# An antibody Fv against the UPF0235 protein SAE02_22440

The binder covers the C-terminal helix and tail of SAE02_22440, a UPF0235 protein from Alphaproteobacteria, along with a neighbouring patch of strand and helix. All structures and effects here are predicted, and none rests on a binding measurement.

Target sequence: MPFKPVADGVRIAVRLTPKASRNAIAGIASSGQGETVLKVMVTAVPEAGKANEALIKLLAKEWGIAKSSISLVAGATDRNKIVHVAGDAADLMARLSHGGVIRTDT

Starting Fv: VH: EVKLQESGPSLVKPSQTLSLTCSVTGDSITSDFWSWIRQFPGNRLEYMGFVSPSGSTRYNPSLKSRISITRDTSKNQYYLDLNSVTTEDTAVYYCANGNLDYWGQGTTVTVSS VL: DIELTQSPATLSVTPGNSVSISCRASQSVLNYLQRHNLFWYQQKSHESPRLLIKYASTLVSGIPSRFSGSGSGTDFTLSINSVETEDLAVYFCQQDKSFPLTFGGGTKLEIK

A model of the two together, with the target as the first chain:
Amino acid sequence: MPFKPVADGVRIAVRLTPKASRNAIAGIASSGQGETVLKVMVTAVPEAGKANEALIKLLAKEWGIAKSSISLVAGATDRNKIVHVAGDAADLMARLSHGGVIRTDT
Amino acid sequence: EVKLQESGPSLVKPSQTLSLTCSVTGDSITSDFWSWIRQFPGNRLEYMGFVSPSGSTRYNPSLKSRISITRDTSKNQYYLDLNSVTTEDTAVYYCANGNLDYWGQGTTVTVSS
Amino acid sequence: DIELTQSPATLSVTPGNSVSISCRASQSVLNYLQRHNLFWYQQKSHESPRLLIKYASTLVSGIPSRFSGSGSGTDFTLSINSVETEDLAVYFCQQDKSFPLTFGGGTKLEIK
Repeated sequence: MPFKPVADGVRIAVRLTPKASRNAIAGIASSGQGETVLKVMVTAVPEAGKANEALIKLLAKEWGIAKSSISLVAGATDRNKIVHVAGDAADLMARLSHGGVIRTDT
Repeated sequence: EVKLQESGPSLVKPSQTLSLTCSVTGDSITSDFWSWIRQFPGNRLEYMGFVSPSGSTRYNPSLKSRISITRDTSKNQYYLDLNSVTTEDTAVYYCANGNLDYWGQGTTVTVSS
Repeated sequence: DIELTQSPATLSVTPGNSVSISCRASQSVLNYLQRHNLFWYQQKSHESPRLLIKYASTLVSGIPSRFSGSGSGTDFTLSINSVETEDLAVYFCQQDKSFPLTFGGGTKLEIK
């Protein structure tokens, strides 16, 4: 899973595709060597700032969280990014890893 | 196996606070999300809100400002308080876990003068 | 809020026959992990709901194999093959794709 708990939230490995046909989270993919990434597409151009802003907006909408709790930690000019979501790590891991509003067993 | 049991008064007067307890056995209250759901006459189910493993809460907007969910980890219990009730709050109240696969038996609360 | 509309409201069946219950969501319940956050419950008289089907189509352990779920996106079906008298109940769909969690209005299955 591309989600890793940290003391003040969750870090997420993201592969961003700008200038896509639609804004969407395209799923989980292998990034090689046992690593995984969250694939995200945005229609915004690949210019610095615009695609990153669209990414944050899309994630905030998908997860129902404030944009201000989402920030880039790494990869501002790279398609491979690390995103930080601020909050309780255990609650966020449960929500984000299962794709539902509250924890559900698989 | 997780077991949940609701308790509290069966009759509450309008304008008062409805207060219910859910007693949980077979799991720690801090290990899961814990829910309150109610069922109105005529079968309609309404999800009311939850308390998270960290103690955070989230409430159905339809109930905002009237609902409070709390817990006591030493008793392994969590609670529902619903303020300023009316006859429209008459329902069967259920507690349930985060997956909604373990439910209490339900407790009928009637709001009447 | 994601509204879930069930049809029919009431269904009457002779034991041994098969039935289908429809649940339509006002928005897609497909999550970004490619699972449908759609669940089916059975509620018999004077009982709490019992989970039958998780993620649209996965039968819960201990539930009879005559129950099955299907569908995708916004349109879902609970099927009961060869209905038995013990299946007399109200059936609900439920979503947890978006908060608040919501339930369908229920389908009452009556046995002739």

Binder residues are marked HC (heavy chain) or LC (light chain), and unmarked residues belong to the target. Numbering runs sequentially along each chain and follows no antibody scheme.

At the start, HC Ser52 and HC Ser54 hydrogen-bond to Asp91 on the target helix. HC Phe33, HC Phe50, LC Phe99 and LC Leu101 cover Val101 and Ile102 in the tail. LC Tyr32 lies among Phe3, Ile25, Leu38, Trp63 and Leu96. Each step modifies the working design, meaning the best so far, and is compared with it.

## The tail and the helix

Step 1. If HC S35E and LC F99I are made, the binder is predicted to bind the target worse. HC position 35 only grazes Ile102 with either side chain, and LC Ile99 rests on Val101 as the phenylalanine does. Elsewhere, hydrogen bonds to Asp105 and the Gly99 backbone give way to bonds with His98. The cost cannot be assigned to either change, and neither is kept.

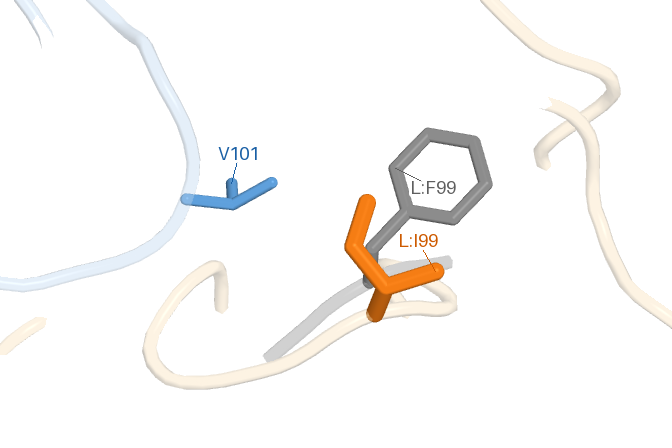
LC F99I beside target Val101, with the old side chain gray, the new one orange and target residues blue. These views use one predicted model apiece and draw its polar contacts as dashes; some don't hold up in repeat predictions, and the text doesn't count them.

Step 2. As a variant of the working design, HC S54M with LC R35K is a far weaker predicted binder. HC Ser54 touches Asp88 and bonds to Asp91 through both side chain and backbone, while LC Arg35 bonds to the His98 backbone. The variant has no reliable pose. Methionine lacks the hydroxyl, a plausible cause, but the lysine may contribute too.

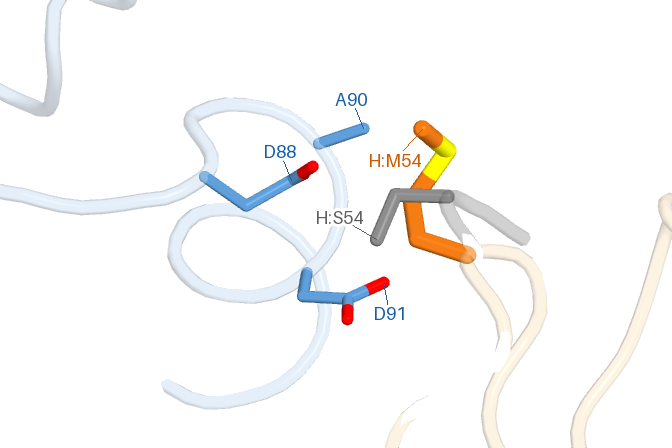
HC S54M with target Asp88, Ala90 and Asp91.

Step 3. The binder bearing HC P53L is expected to stick to the target better than the working design. The proline scarcely reaches Asp91, whereas the leucine bonds to it through its backbone. Proline has no amide hydrogen, so replacing it probably frees a donor for the carboxylate. Although HC Asn99 loses a bond to Asp105 and LC Tyr32 its packing against Leu96, the change is carried forward.

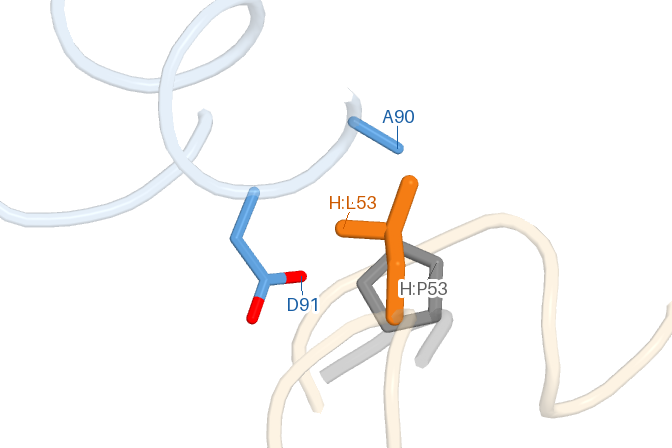
HC P53L with target Ala90 and Asp91.

Step 4. Introduce HC L53R, LC L33K, LC T58Q and LC D96E, and the prediction is a steep decline in binding. In the working design, HC Leu53 bonds to Asp91, LC Leu33 lies against Ile28, His98 and Gly99, and LC Asp96 pairs backbone to backbone with Val101. LC Thr58 has no lasting contact. Both leucines become charged, but with no dependable pose the cause stays open.

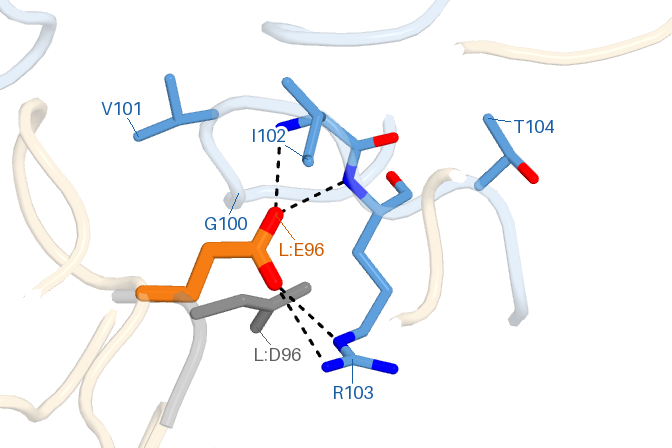
LC D96E with the target tail from Gly100 to Thr104.

## CDR-L1 and the loops facing Asp91

Step 5. If LC L33G is made, the binder is predicted to bind about equally well. The leucine's contacts with Ile28, His98 and Gly99 vanish, and glycine just brushes Gly27. Across the interface, HC Leu53 and HC Ser54 lose their backbone bonds to Asp91 while HC Ser56 gains a bond to it. The leucine side chain appears dispensable, but with no gain the working design stands.

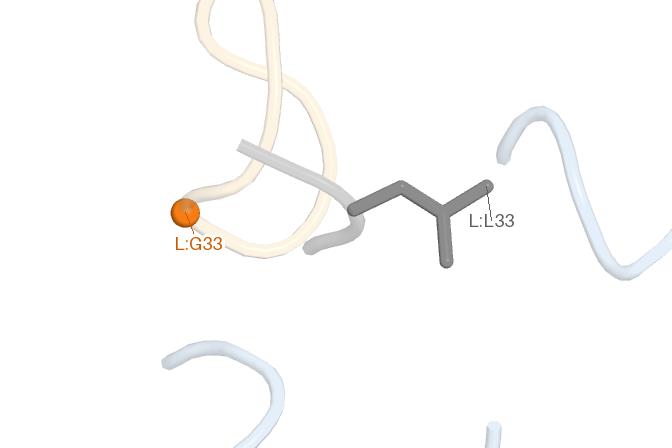
LC L33G, with the old binder laid onto the new pose and no target residue near enough to draw.

Step 6. As a variant of the working design, HC L53E is a much weaker binder in the prediction. The leucine's backbone bonds to Asp91, and the glutamate version finds no credible pose. Glutamate could offer the same amide, so the likely problem is its negative charge beside the target's carboxylate.

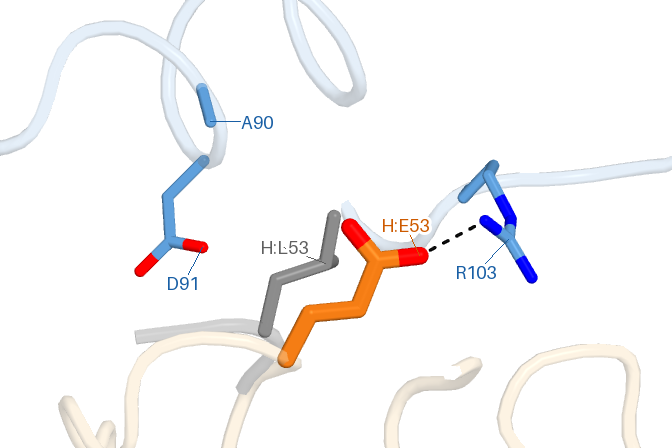
HC L53E with target Ala90, Asp91 and Arg103.

Step 7. The binder bearing HC F33Y, LC L33K, LC D96E and LC K97H is expected to stick far worse than the working design. Beforehand, HC Phe33 rests on Ile102, LC Leu33 and LC Asp96 hold the contacts described in step 4, and LC Lys97 skims Glu62 and Val101. Afterwards no pose is trustworthy. LC L33K and LC D96E recur from step 4, which makes them suspects without isolating either.

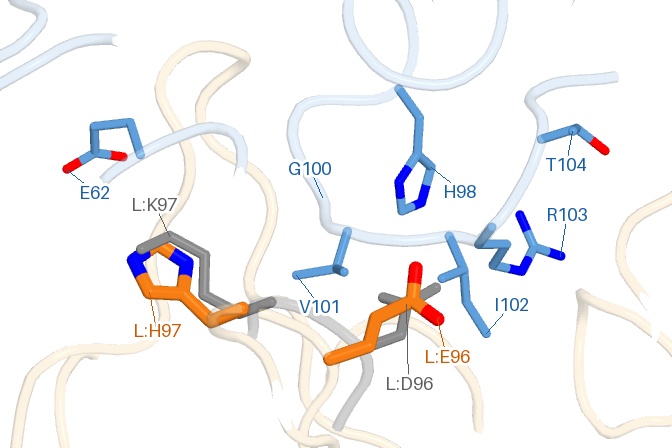
LC D96E and LC K97H with target Glu62, His98 and Gly100 to Thr104.

Step 8. Introduce HC S54K and the computed result is a large decline in binding. Serine's close fit against Asp88 and Asp91 gives way to an uncertain pose. Lysine might seem a natural partner for these acids, but the site probably needs a short hydrogen-bond donor more than a long cation, a reading that also fits the methionine in step 2.

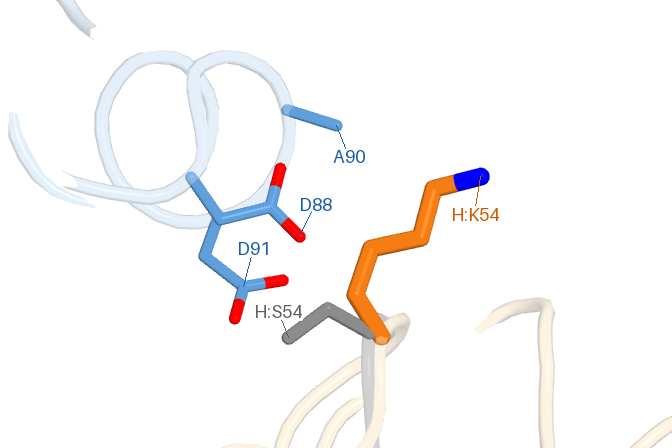
HC S54K with target Asp88, Ala90 and Asp91.

## Aromatic and aliphatic contacts

Step 9. If HC F33M and HC D101T are made, the binder is predicted to bind far worse. Methionine keeps the ring's contact with Ile102 and adds Arg95, while HC position 101 has no stable target contact either way. HC Asn99 loses its bond to the Thr104 backbone. These modest shifts do not explain so large a drop, and both changes are discarded.

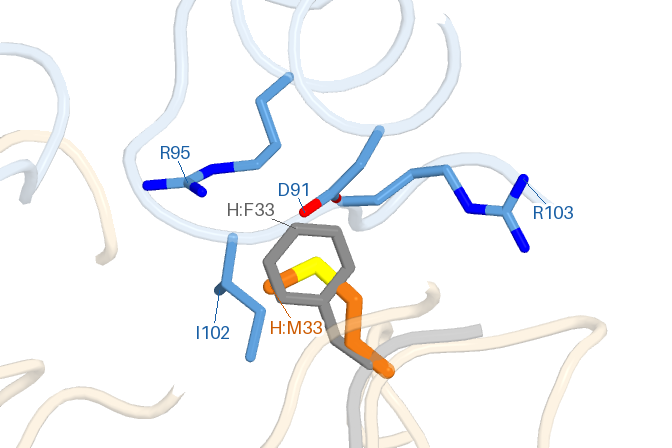
HC F33M with target Asp91, Arg95, Ile102 and Arg103, the old binder laid onto the new pose.

Step 10. As a variant of the working design, HC S54G with LC Y32A is a far weaker predicted binder. Glycine removes the hydroxyl that meets Asp91. Alanine removes a ring that lies against Phe3, Ile25, Leu38, Trp63 and Gly99, along with the hydroxyl of a residue bonded to the Leu96 backbone. No convincing pose remains, and either loss could be responsible.

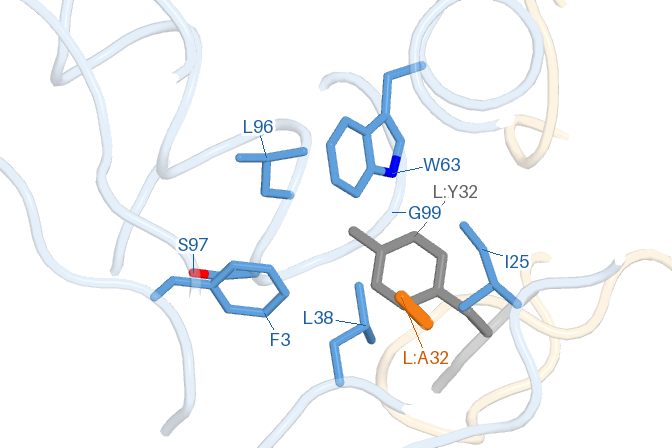
LC Y32A with target Phe3, Ile25, Leu38, Trp63, Leu96, Ser97 and Gly99.

Step 11. The binder bearing LC L33P is expected to stick much worse than the working design. Leucine lies against Ile28, His98 and Gly99, and the proline variant cannot be placed reliably. Since glycine is tolerated here, lost packing is an unlikely explanation. Proline more probably distorts the loop that presents LC Tyr32.

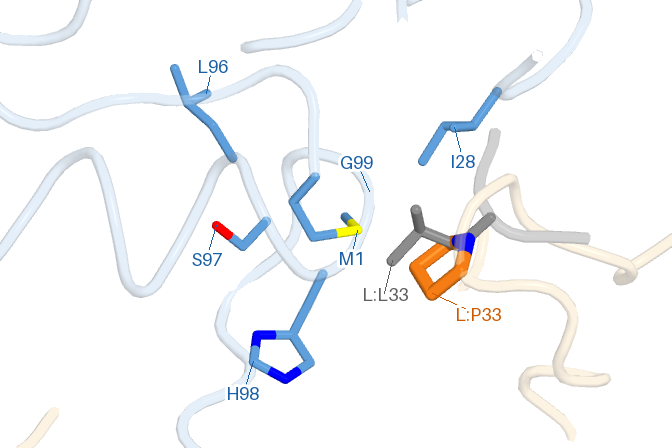
LC L33P with target Met1, Ile28 and Leu96 to Gly99.

Step 12. Introduce HC F50L and the prediction is essentially no shift in binding. Leucine covers Ile102 as phenylalanine does, suggesting that this contact needs a hydrophobic surface but no ring. LC Leu101 leaves Val101, while LC Tyr32 regains Leu96 and LC Tyr55 bonds to His98. The working design keeps its phenylalanine.

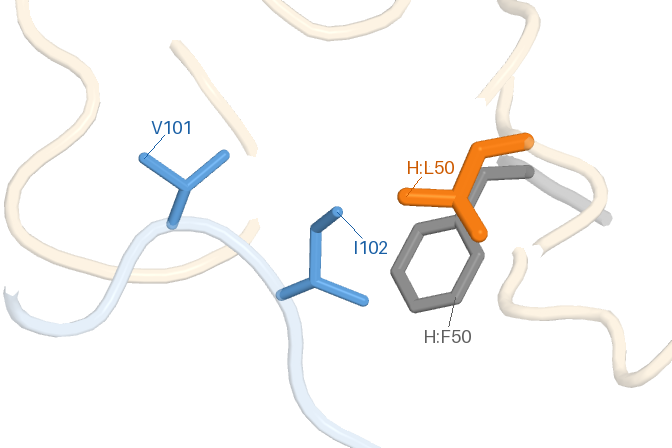
HC F50L with target Val101 and Ile102.

Step 13. If HC F33Y and LC L33I are made, the binder is predicted to bind far better. HC Tyr33 retains the contact with Ile102, and now also lies against Asp91 and Arg95 and hydrogen-bonds to both. LC Ile33 keeps only His98 among the leucine's partners. HC Leu53 trades its backbone bond to Asp91 for packing.

A hydroxyl that both donates and accepts suits this acid and base, so the tyrosine is an attractive explanation, though the changes are not separated. Its presence in step 7 shows that it cannot rescue every combination. Both changes join the working design.

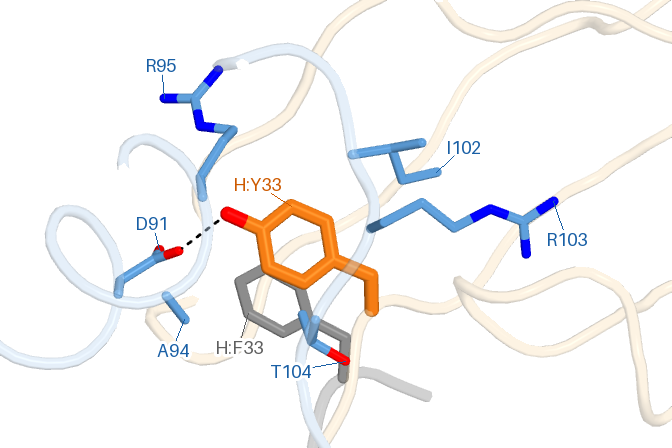
HC F33Y with target Asp91, Ala94, Arg95 and Ile102 to Thr104.

## CDR-H2 and the light-chain contacts

Step 14. As a variant of the working design, HC L53W is a much weaker binder in the prediction. Leucine now sits against Asp91, and tryptophan leaves no dependable pose. The indole is probably too bulky so close to the helix. Taken with the earlier variants, this suggests a preference for an uncharged, medium-sized residue with a free backbone amide.

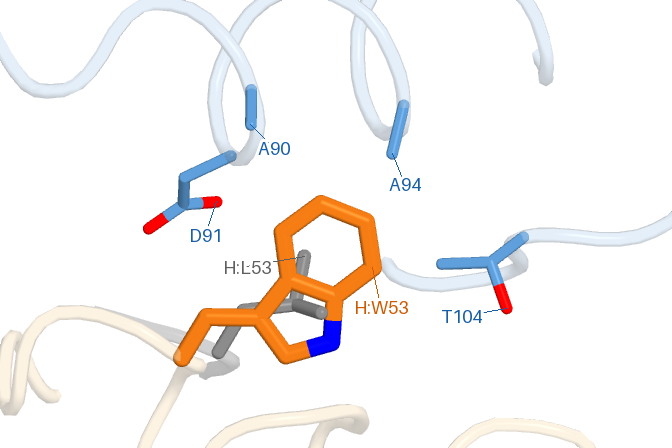
HC L53W with target Ala90, Asp91, Ala94 and Thr104.

Step 15. The binder bearing HC S54N is expected to stick worse than the working design. Asparagine still touches Asp88 but loses all of serine's contacts with Asp91. HC Ser52 also loses its bond to Asp91, and HC Tyr33 its packing there. Even a slightly larger polar group seems to unsettle this network, so the serine stays.

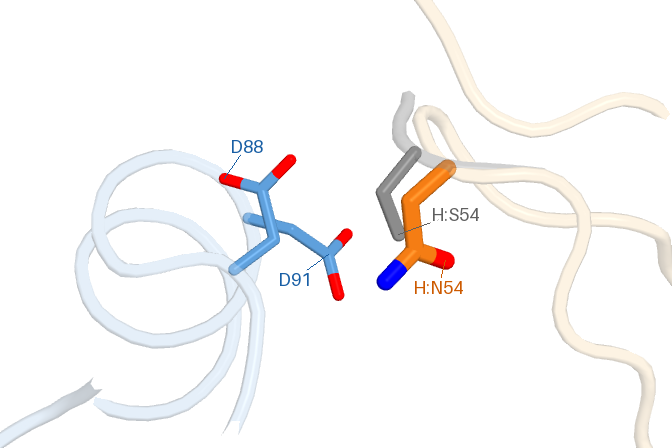
HC S54N with target Asp88 and Asp91.

Step 16. Introduce LC Y32R and the computed result is a sharp decline in binding. The tyrosine nestles among Phe3, Ile25, Ile28, Leu38 and Gly99 and bonds to the backbones of Leu96 and Gly100. With arginine the pose is unresolved. This largely hydrophobic pocket probably wants a ring, which neither arginine nor the earlier alanine supplies, and a buried charge would add to the cost.

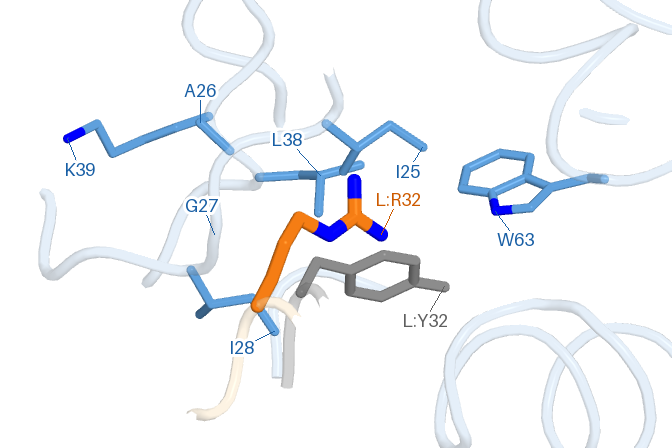
LC Y32R, the variant laid onto the earlier design's pose, with target Ile25 to Ile28, Leu38, Lys39 and Trp63.

Step 17. If HC D32N, HC F50Y, LC S57N and LC D96R are made, the binder is predicted to bind better. HC Tyr50 keeps the contact with Ile102 and adds a hydrogen bond to the Val101 backbone, as suits a tail with exposed peptide groups. HC Arg58 shifts its bonding from the Lys61 backbone to those of Gly100 and Val101.

HC Asn32 comes faintly into contact with Arg103, and LC position 57 has no consistent contact before or after. LC Arg96 gives up the aspartate's packing on Ile102 and only grazes Val101 and Thr104. The new tail bonds may explain the gain, but no change is tested alone. All four are kept.

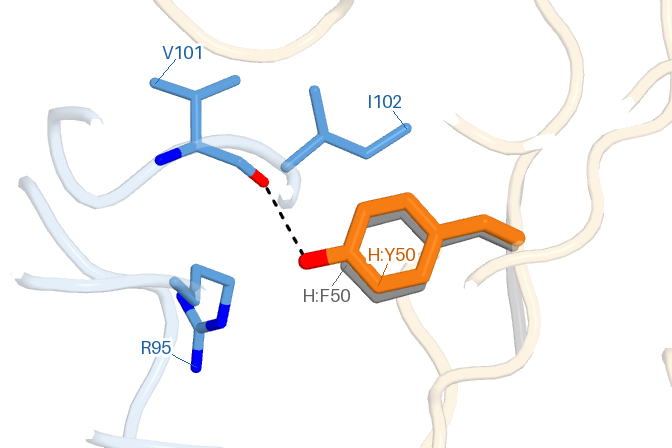
HC F50Y with target Arg95, Val101 and Ile102.

## What the target asks of a binder

The best design overall comes from step 17. It carries HC D32N, F33Y, F50Y and P53L with LC L33I, S57N and D96R. It is predicted to bind far better than the starting Fv, and its modelled interface is confident.

Final Fv: VH: EVKLQESGPSLVKPSQTLSLTCSVTGDSITSNYWSWIRQFPGNRLEYMGYVSLSGSTRYNPSLKSRISITRDTSKNQYYLDLNSVTTEDTAVYYCANGNLDYWGQGTTVTVSS VL: DIELTQSPATLSVTPGNSVSISCRASQSVLNYIQRHNLFWYQQKSHESPRLLIKYANTLVSGIPSRFSGSGSGTDFTLSINSVETEDLAVYFCQQRKSFPLTFGGGTKLEIK

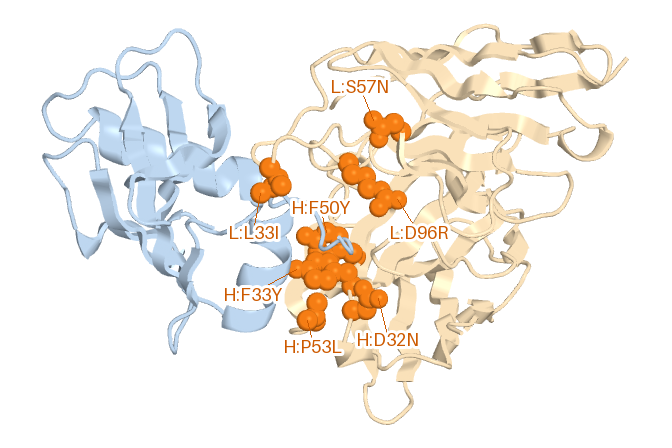
The whole final complex, with the target pale blue, the binder pale orange and side chains that differ from the start as orange spheres.

At the helix, the predictions favor neutral hydrogen-bond donors gathered around Asp91: small serines at HC 52 and 54, and a tyrosine at HC 33 that also reaches Arg95, with leucine alongside at HC 53. They disfavor glutamate or tryptophan at HC 53, and lysine or asparagine at HC 54.

Along the tail, they favor hydrophobic cover for Val101 and Ile102 from LC Phe99 and HC positions 33 and 50, with backbone hydrogen bonds from HC Tyr50, HC Arg58 and HC Asn99. The support for both new tyrosines comes from combined changes.

In the pocket lined by Phe3, Ile25, Leu38 and Trp63, the predictions favor keeping LC Tyr32 and avoiding arginine. Its neighbour at LC 33 can be leucine, isoleucine or even glycine, but proline is best avoided, probably because the loop must keep the shape that seats the tyrosine.